# Side-chain replacements in a nanobody against a helix-turn-helix protein

The target is a helix-turn-helix domain-containing protein from Burkholderiaceae, possibly a single domain of it: MRNRLTDALSQLLREKAGMSVGAFVAQIRMMHACALLQDTQRGQAEIGQAVGYQSEAAFGKAFRAVLGTTPGRWRRARRET

The starting binder is a nanobody: QVQLQESGGGLVQAGGSLRLSCAASERTLSAMIVGWYRQAPGKEREFVATIFLLGPTIYADSVKGRFTISRDNAKNTVYLQMNSLKPEDTAVYYCAALGFRGGEFRRYWGQGTQVTVSS

Predicted complex (target, then binder):
């Protein structure tokens, strides 16, 4: 029973959006990471850990995959006036 | 707070096309799930399209094949290309963005842009 809700979400995501639950979760984590990049001065390693990554390298790779740029570049772009 | 502004609405003949734009006051749309909704007079607001961060998209069945949602992160803008318009597409179109702020998800709405399709 517990896994049936996850299975139903997985099916809907694949049918409606063509994505896995894992890909969706990665996007949610990166949305959270972007908020931390924007609202704090925390470094990339700290932010990566806070959003569920075991290493800065893994976080950076996921961030580039989802956002198309690096965490540092993304943060700097928010500071343009 | 993020503010959204739609543009590109207007009057168009059936079979015609329009492109709607949704711009944000902060350069944060790249980190948001963005969608278009519409509301015709006397009806409830209905889903039209959504675009995820890397481009997966979802469409309402009534617009699939005719409408295309896209994003341009360099311009901090999301678009809705509407082709083969029908009188039934007449509505106020709203941009909505879902983002993370202050430890929670927040949804932001634009003020809407009118699309009128004449027969």
């Amino acid at each position: 029973m517990r896994n049936r809700l996850t299975d139903a979400l997985s099916q809907l995501l694949r049918e409606k959006a063509g994505m896995s639950v894992g890909a969706f979760v990665a996007q949610i984590r990166m949305m959270h990471a972007c908020a931390l990049l924007q609202d704090t001065q925390r470094g990339q390693a700290e932010i990566g850990q806070a959003v569920g990554y075991q290493s800065e390298a893994a976080f950076g790779k996921a961030f580039r995959a989802v956002l198309g740029t690096t965490p540092g570049r993304w943060r700097r772009a928010r500071r343009e006036t | 707070q993020v503010q959204l502004q739609e543009s590109g609405g207007g009057l168009v003949q059936a079979g015609g096309s329009l492109r709607l734009s949704c711009a944000a006051s902060e350069r944060t749309l790249s980190a948001m799930i963005v969608g278009w909704y519409r509301q015709a007079p006397g009806k409830e607001r209905e889903f039209v399209a959504t675009i995820f961060l890397l481009g997966p998209t979802i469409y309402a069945d009534s617009v699939k094949g005719r409408f295309t949602i896209s994003r341009d992160n360099a311009k901090n803008t999301v678009y809705l290309q509407m082709n083969s318009l029908k009188p039934e597409d007449t509505a106020v179109y709203y941009c909505a963005a879902l983002g993370f702020r202050g430890g929670e998800f927040r949804r932001y709405w634009g003020q809407g842009t009118q699309v009128t399709v004449s027969s």

Residues are numbered sequentially along each chain, not by an antibody scheme. All structures and binding outcomes here are computed predictions, not assay measurements.

The site is largely helical. The nanobody's second binding loop, CDR2, lies against target Met19, Phe24, Gln27, Met31 and Val66. CDR3 covers target Ile28, Met31 and His32, while CDR1 reaches target Cys34, Gln38 and Trp74. Each step makes replacements in the working design, the best binder so far, and is judged against it.

## Step 1: R27N/I58L

Arg27 in CDR1 grazes target Ala77 and Arg78, and Ile58 in CDR2 rests on target Lys16 and Ala17. The pair of replacements is predicted to be severely damaging and is dropped. No reliable pose emerges to explain the loss, and either change could be responsible.

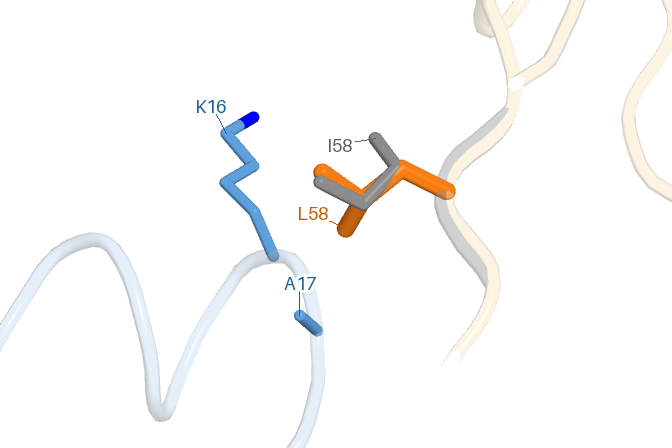
I58L laid onto the earlier pose near target Lys16 and Ala17, with the old side chain gray, the new one orange and target residues blue. Only one of the repeated predictions is pictured each time, with dashes for its possible hydrogen bonds; some don't hold up in repeat predictions, and the text doesn't count them.

## Step 2: F105L

Phe105 in CDR3 lies against target Ile28 and Met31. With leucine, the modelled interaction gets stronger, and this becomes the working design.

Leu105 only brushes target Met31, but binder Phe100 now reaches target Ile28, and binder Leu54 reaches target Leu67. The smaller side chain may let its neighbours settle better, outweighing losses that include the salt bridge from binder Arg101 to target Asp39.

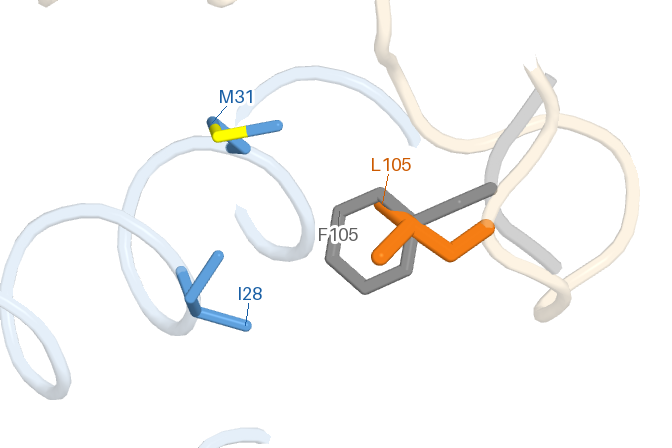
F105L beside target Ile28 and Met31.

## Step 3: F52Y

Phe52 in CDR2 sits among target Met19, Phe24 and Gln27. Tyrosine is far inferior by the score and is not kept. The binder adopts a different pose, with Tyr52 against target His32, Ala35 and Leu36. The original, largely nonpolar patch probably accommodates the added hydroxyl poorly.

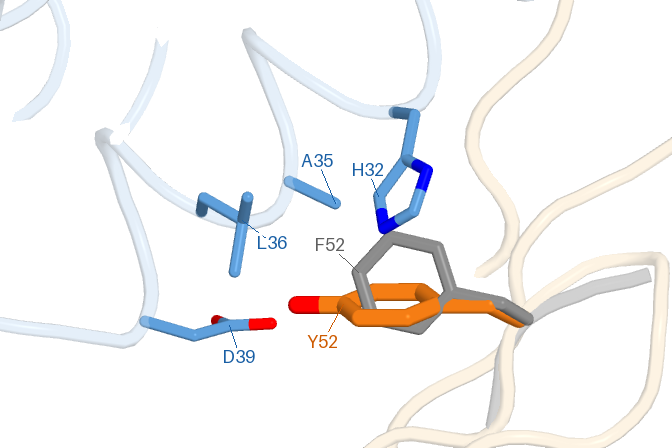
F52Y near target His32, Ala35, Leu36 and Asp39, with the old binder laid onto the new pose.

## Step 4: L54T

Leu54 in CDR2 touches target Val66 and Leu67. Threonine is predicted to be tolerated, without benefit, so leucine stays. Thr54 still meets target Val66 and makes a backbone hydrogen bond to target Gln27, suggesting that leucine's hydrophobic bulk is dispensable here.

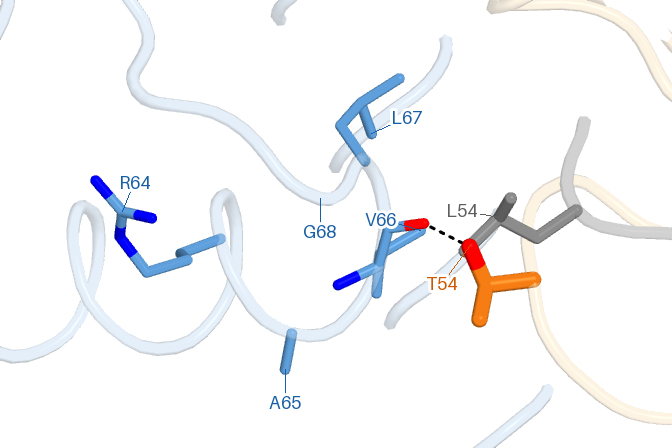
L54T beside target Arg64 through Gly68.

## Step 5: L53S

Leu53 in CDR2 nestles against target Gln27, Met31, Val66 and Leu67, and its backbone hydrogen-bonds to that glutamine. The modelled interaction gets much weaker with serine, which is discarded.

Ser53 retains the backbone bond and adds another hydrogen bond to target Gln27, but the packing disappears. A polar contact apparently cannot compensate for uncovering this hydrophobic surface.

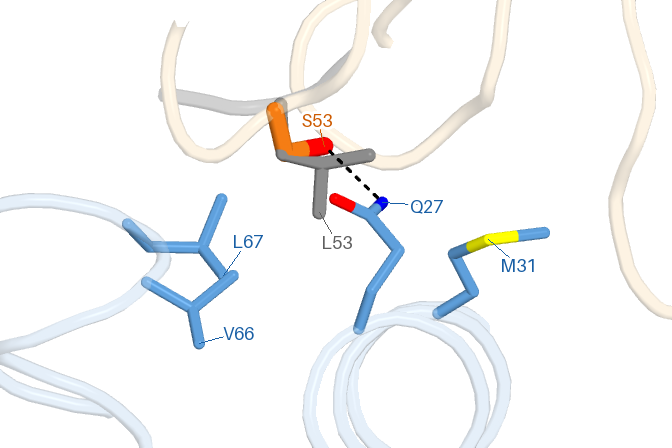
L53S among target Gln27, Met31, Val66 and Leu67.

## Step 6: L54F/F100Y

Leu54 contacts target Val66 and Leu67, while Phe100 in CDR3 covers target Ile28, Met31 and His32. The variant is about level by the score, leaving the working design unchanged.

The pose shifts, yet both new rings keep the old partners, and Phe54 also reaches target Gly68. Both positions seem to have room for a larger group.

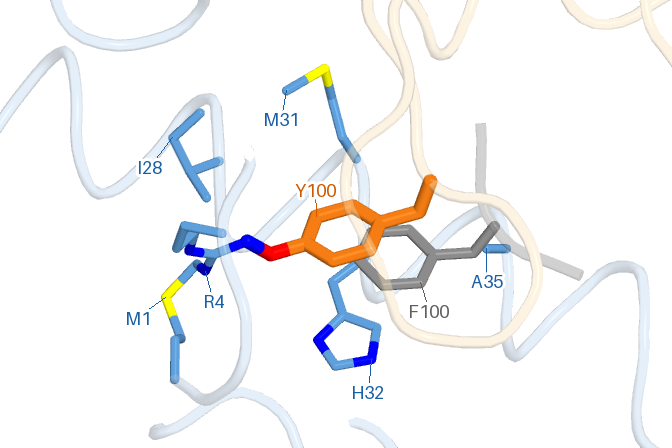
F100Y with nearby target residues, including Ile28, Met31, His32 and Ala35.

## Step 7: I58N/R101V

Ile58 rests on target Lys16 and Ala17, whereas Arg101 in CDR3 has no stable partner on the target. Together the replacements are predicted to be advantageous, and both are carried forward.

Asn58 hydrogen-bonds to the backbone of target Glu15, and Val101 makes no lasting contact. Binder Tyr37, in the framework, also gains a hydrogen bond to that glutamate, while binder Thr28 and Ile33 meet target Trp74 and Leu12, respectively. The new polar contacts are a plausible cause, but neither replacement is tested alone.

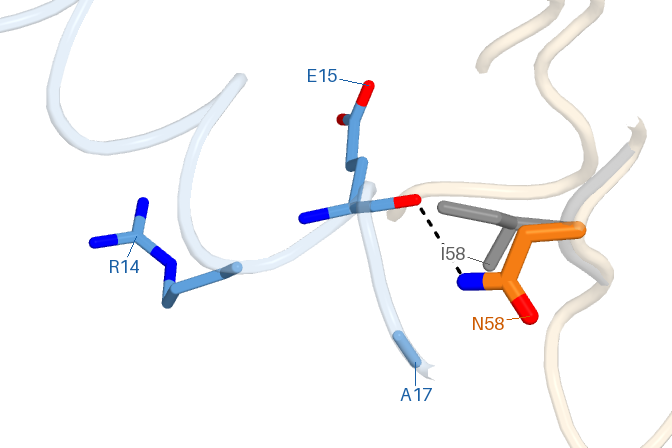
I58N near target Arg14, Glu15 and Ala17, with the old binder laid onto the new pose.

## Step 8: R27S/S30G

In CDR1, Arg27 now forms a salt bridge with target Asp39, and Ser30 lightly touches target Leu67, Trp74 and Arg78. By the score this variant is greatly inferior, and it is set aside. It cannot be placed on the target with confidence. Losing the charge pair or loosening the loop with glycine might contribute.

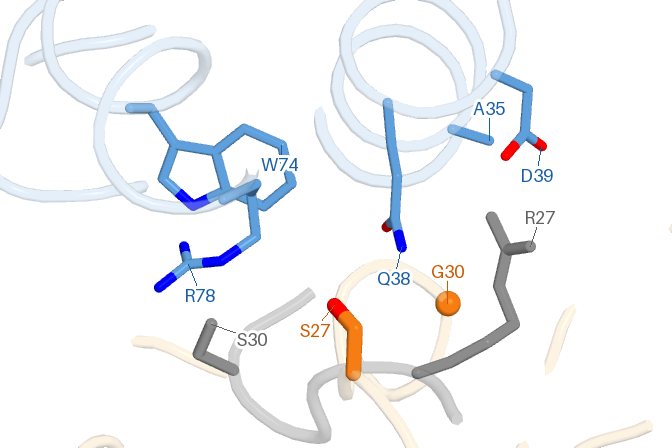
R27S/S30G laid onto the earlier pose near target Ala35, Gln38, Asp39, Trp74 and Arg78.

## Step 9: F52I

Phe52 now contacts target Leu12, Lys16, Met19, Phe24 and Gln27. Isoleucine makes the modelled interaction much weaker, so phenylalanine remains. Of those target partners, Ile52 keeps only Met19 and Gln27. Hydrophobicity alone seems insufficient, since a short, branched side chain cannot span the surface that a flat ring covers.

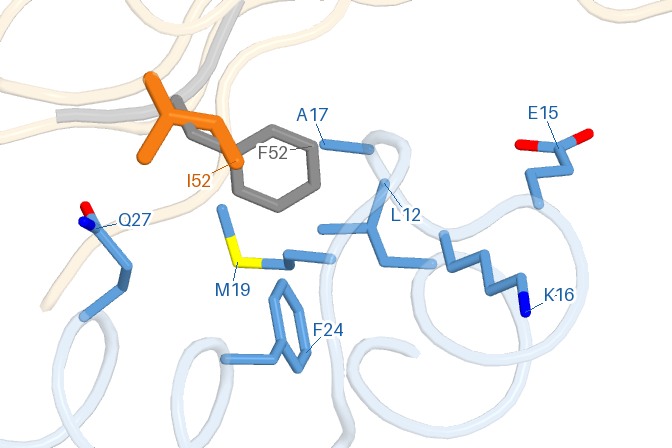
F52I amid target residues including Leu12, Lys16, Met19, Phe24 and Gln27.

## Step 10: R27K/F52M

Arg27 pairs with target Asp39, and Phe52 occupies the patch around target Leu12, Met19 and Phe24. The combination is predicted to be highly damaging and is rejected.

The pose shifts, Lys27 has no steady partner, and Met52 lies on target His32 and Ala35. Loss of the phenyl ring is a likely cause, given the other replacements at position 52, although lysine may contribute.

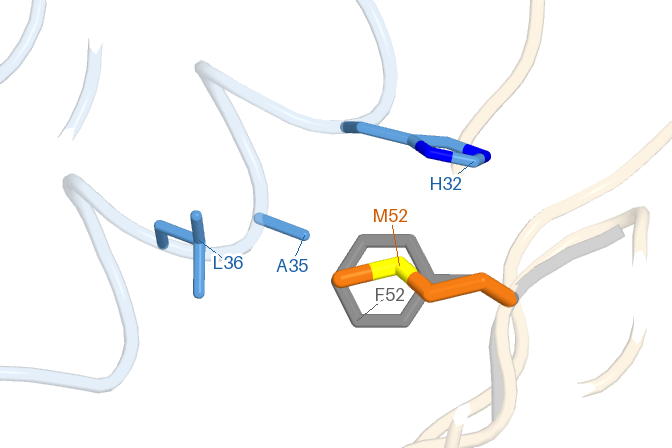
F52M near target His32, Ala35 and Leu36, with the old binder laid onto the new pose.

## Step 11: L54G

Leu54 at this point leans only on target Val66. Glycine is superior by the score and enters the working design.

Gly54 hardly reaches that valine, and an unfavorable approach between two positive residues, binder Arg106 and target Arg4, disappears. The local contacts do not explain the gain. Perhaps glycine allows a backbone adjustment that leucine, threonine and phenylalanine do not.

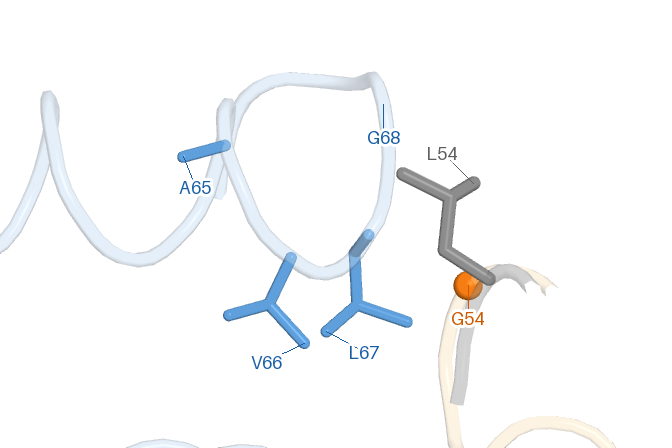
L54G beside target Ala65, Val66, Leu67 and Gly68.

## Step 12: R27G

This replacement removes the Arg27 side chain, which pairs with target Asp39. The modelled interaction stays about as strong, and arginine is retained.

Gly27 makes no persistent contact, while binder Thr28 trades its packing against target Trp74 for a hydrogen bond to target Gln38. The salt bridge thus appears dispensable, which casts suspicion on the accompanying replacements in steps 8 and 10.

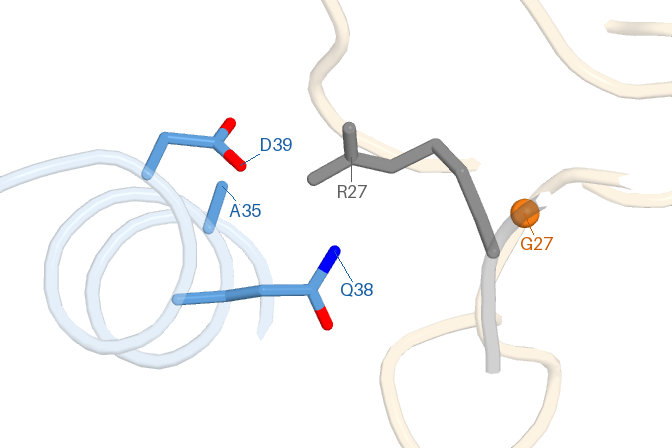
R27G near target Ala35, Gln38 and Asp39.

## Step 13: F100Y

Phe100, lying over target Ile28, Met31 and His32, is now replaced on its own. Tyrosine is predicted to be tolerated but is not adopted. Its ring keeps the same partners, so there is probably room for a hydroxyl here, in contrast to binder position 52.

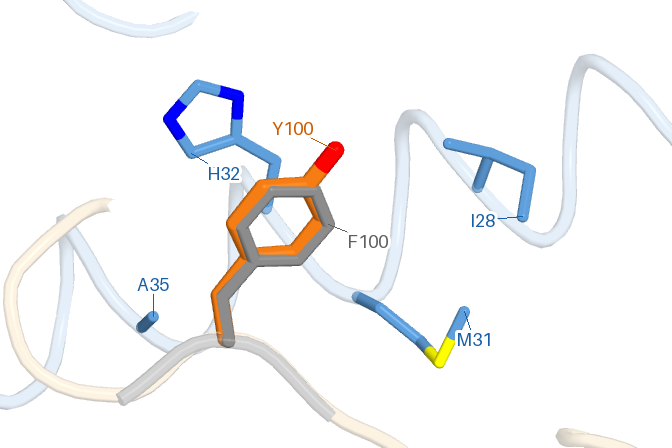
F100Y against target Ile28, Met31, His32 and Ala35.

## Step 14: A31G

Ala31 in CDR1 fits against target Cys34 and Trp74. Glycine is roughly equal by the score, and alanine stays.

Gly31 only skims that surface, but binder Ser30 gains a hydrogen bond to target Trp74, and binder Glu26 and Arg27 engage target Gln38. These contacts may offset the missing methyl group.

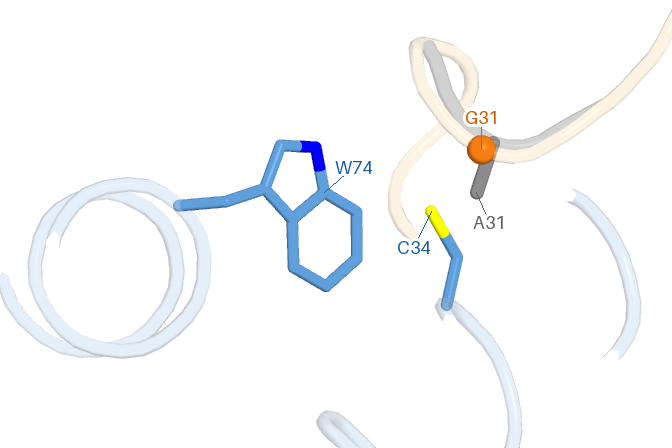
A31G beside target Cys34 and Trp74.

## Step 15: G99E

Gly99 in CDR3 makes glancing contact with target Met31. With glutamate the modelled interaction gets far weaker, and the variant is dropped. There is no dependable pose to inspect, but a charged side chain may be hard to fit so near a hydrophobic surface, or the loop may need glycine's flexibility.

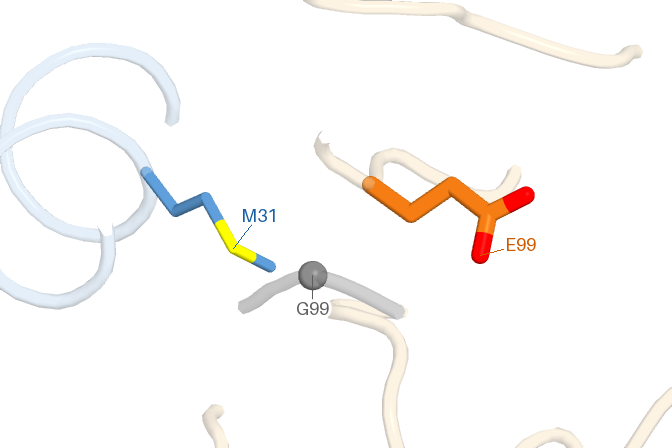
G99E next to target Met31.

## Step 16: T28S/L53Y

Thr28 in CDR1 rests on target Trp74 and Arg78. Leu53 contacts target Met30, Met31 and Val66, with its backbone bonded to target Gln27. Replacing both is predicted to be very damaging, so the working design stands.

The variant has no trustworthy pose. Tyrosine may be too bulky or polar for leucine's place, though its effect cannot be separated from that of serine.

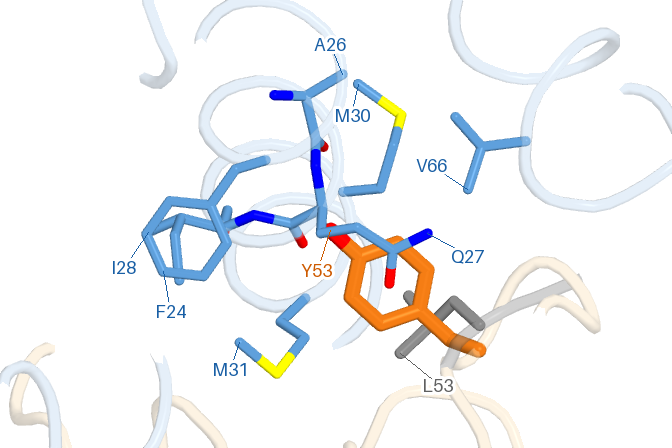
L53Y laid onto the earlier pose among target residues including Gln27, Met30, Met31 and Val66.

## Step 17: L53K

Here Leu53 alone changes, in its niche among target Met30, Met31 and Val66. Lysine proves far inferior by the score and is not kept.

Lys53 preserves these contacts and adds hydrogen bonds to target Gln27, so the contacts alone do not explain the loss. Partly burying a charge in nonpolar surroundings probably costs more than the new bonds return.

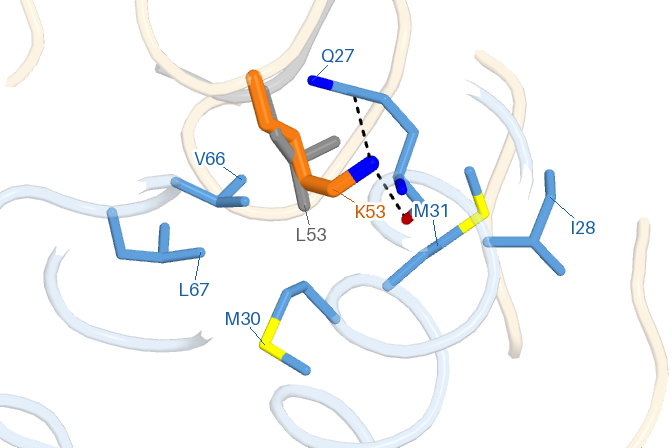
L53K among target Gln27, Ile28, Met30, Met31, Val66 and Leu67.

## Step 18: T28P

Thr28 lies against target Trp74 and Arg78. Proline leaves the modelled interaction essentially unchanged and is not carried forward. Pro28 touches the same residues, suggesting that this contact does not require threonine's hydroxyl.

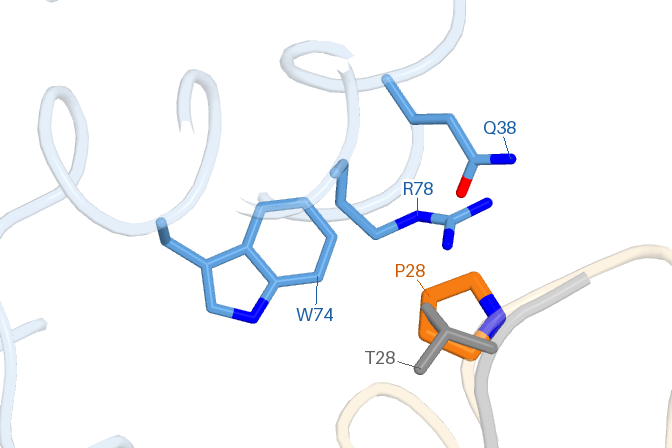
T28P near target Gln38, Trp74 and Arg78.

## The resulting design: L54G/I58N/R101V/F105L

The best design overall comes from step 11. It is far superior to the start by the score, and its interface is predicted with confidence.

Its sequence is: QVQLQESGGGLVQAGGSLRLSCAASERTLSAMIVGWYRQAPGKEREFVATIFLGGPTNYADSVKGRFTISRDNAKNTVYLQMNSLKPEDTAVYYCAALGFVGGELRRYWGQGTQVTVSS

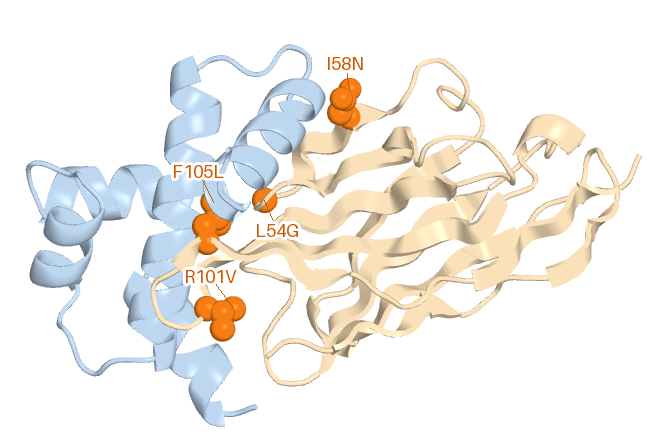
The whole final complex, with the target pale blue, the binder pale orange and the side chains that differ from the start as orange spheres.

## What this target wants from a binder

The predictions favor a closely fitted hydrophobic core in CDR2. Binder position 52 does best with phenylalanine, spanning target Leu12, Lys16, Met19 and Gln27. Binder position 53 does best with leucine, against target Met30, Met31 and Val66. In CDR3, either phenylalanine or tyrosine at 100 covers target Ile28, Met31 and His32.

Beside this core, the predictions favor less bulk, with glycine at binder position 54 and leucine at 105. They also favor Asn58 together with Val101, in a design where binder Tyr37, Thr50 and Asn58 all hydrogen-bond to target Glu15. CDR1 accepts single replacements at 27, 28 and 31, even at the cost of its salt bridge.

The changes to avoid, according to the predictions, are a hydroxyl or loss of the ring at binder position 52, a small polar or charged residue at 53, and glutamate at 99. Extra hydrogen bonds are not expected to make up for a poor match to the target's hydrophobic centre.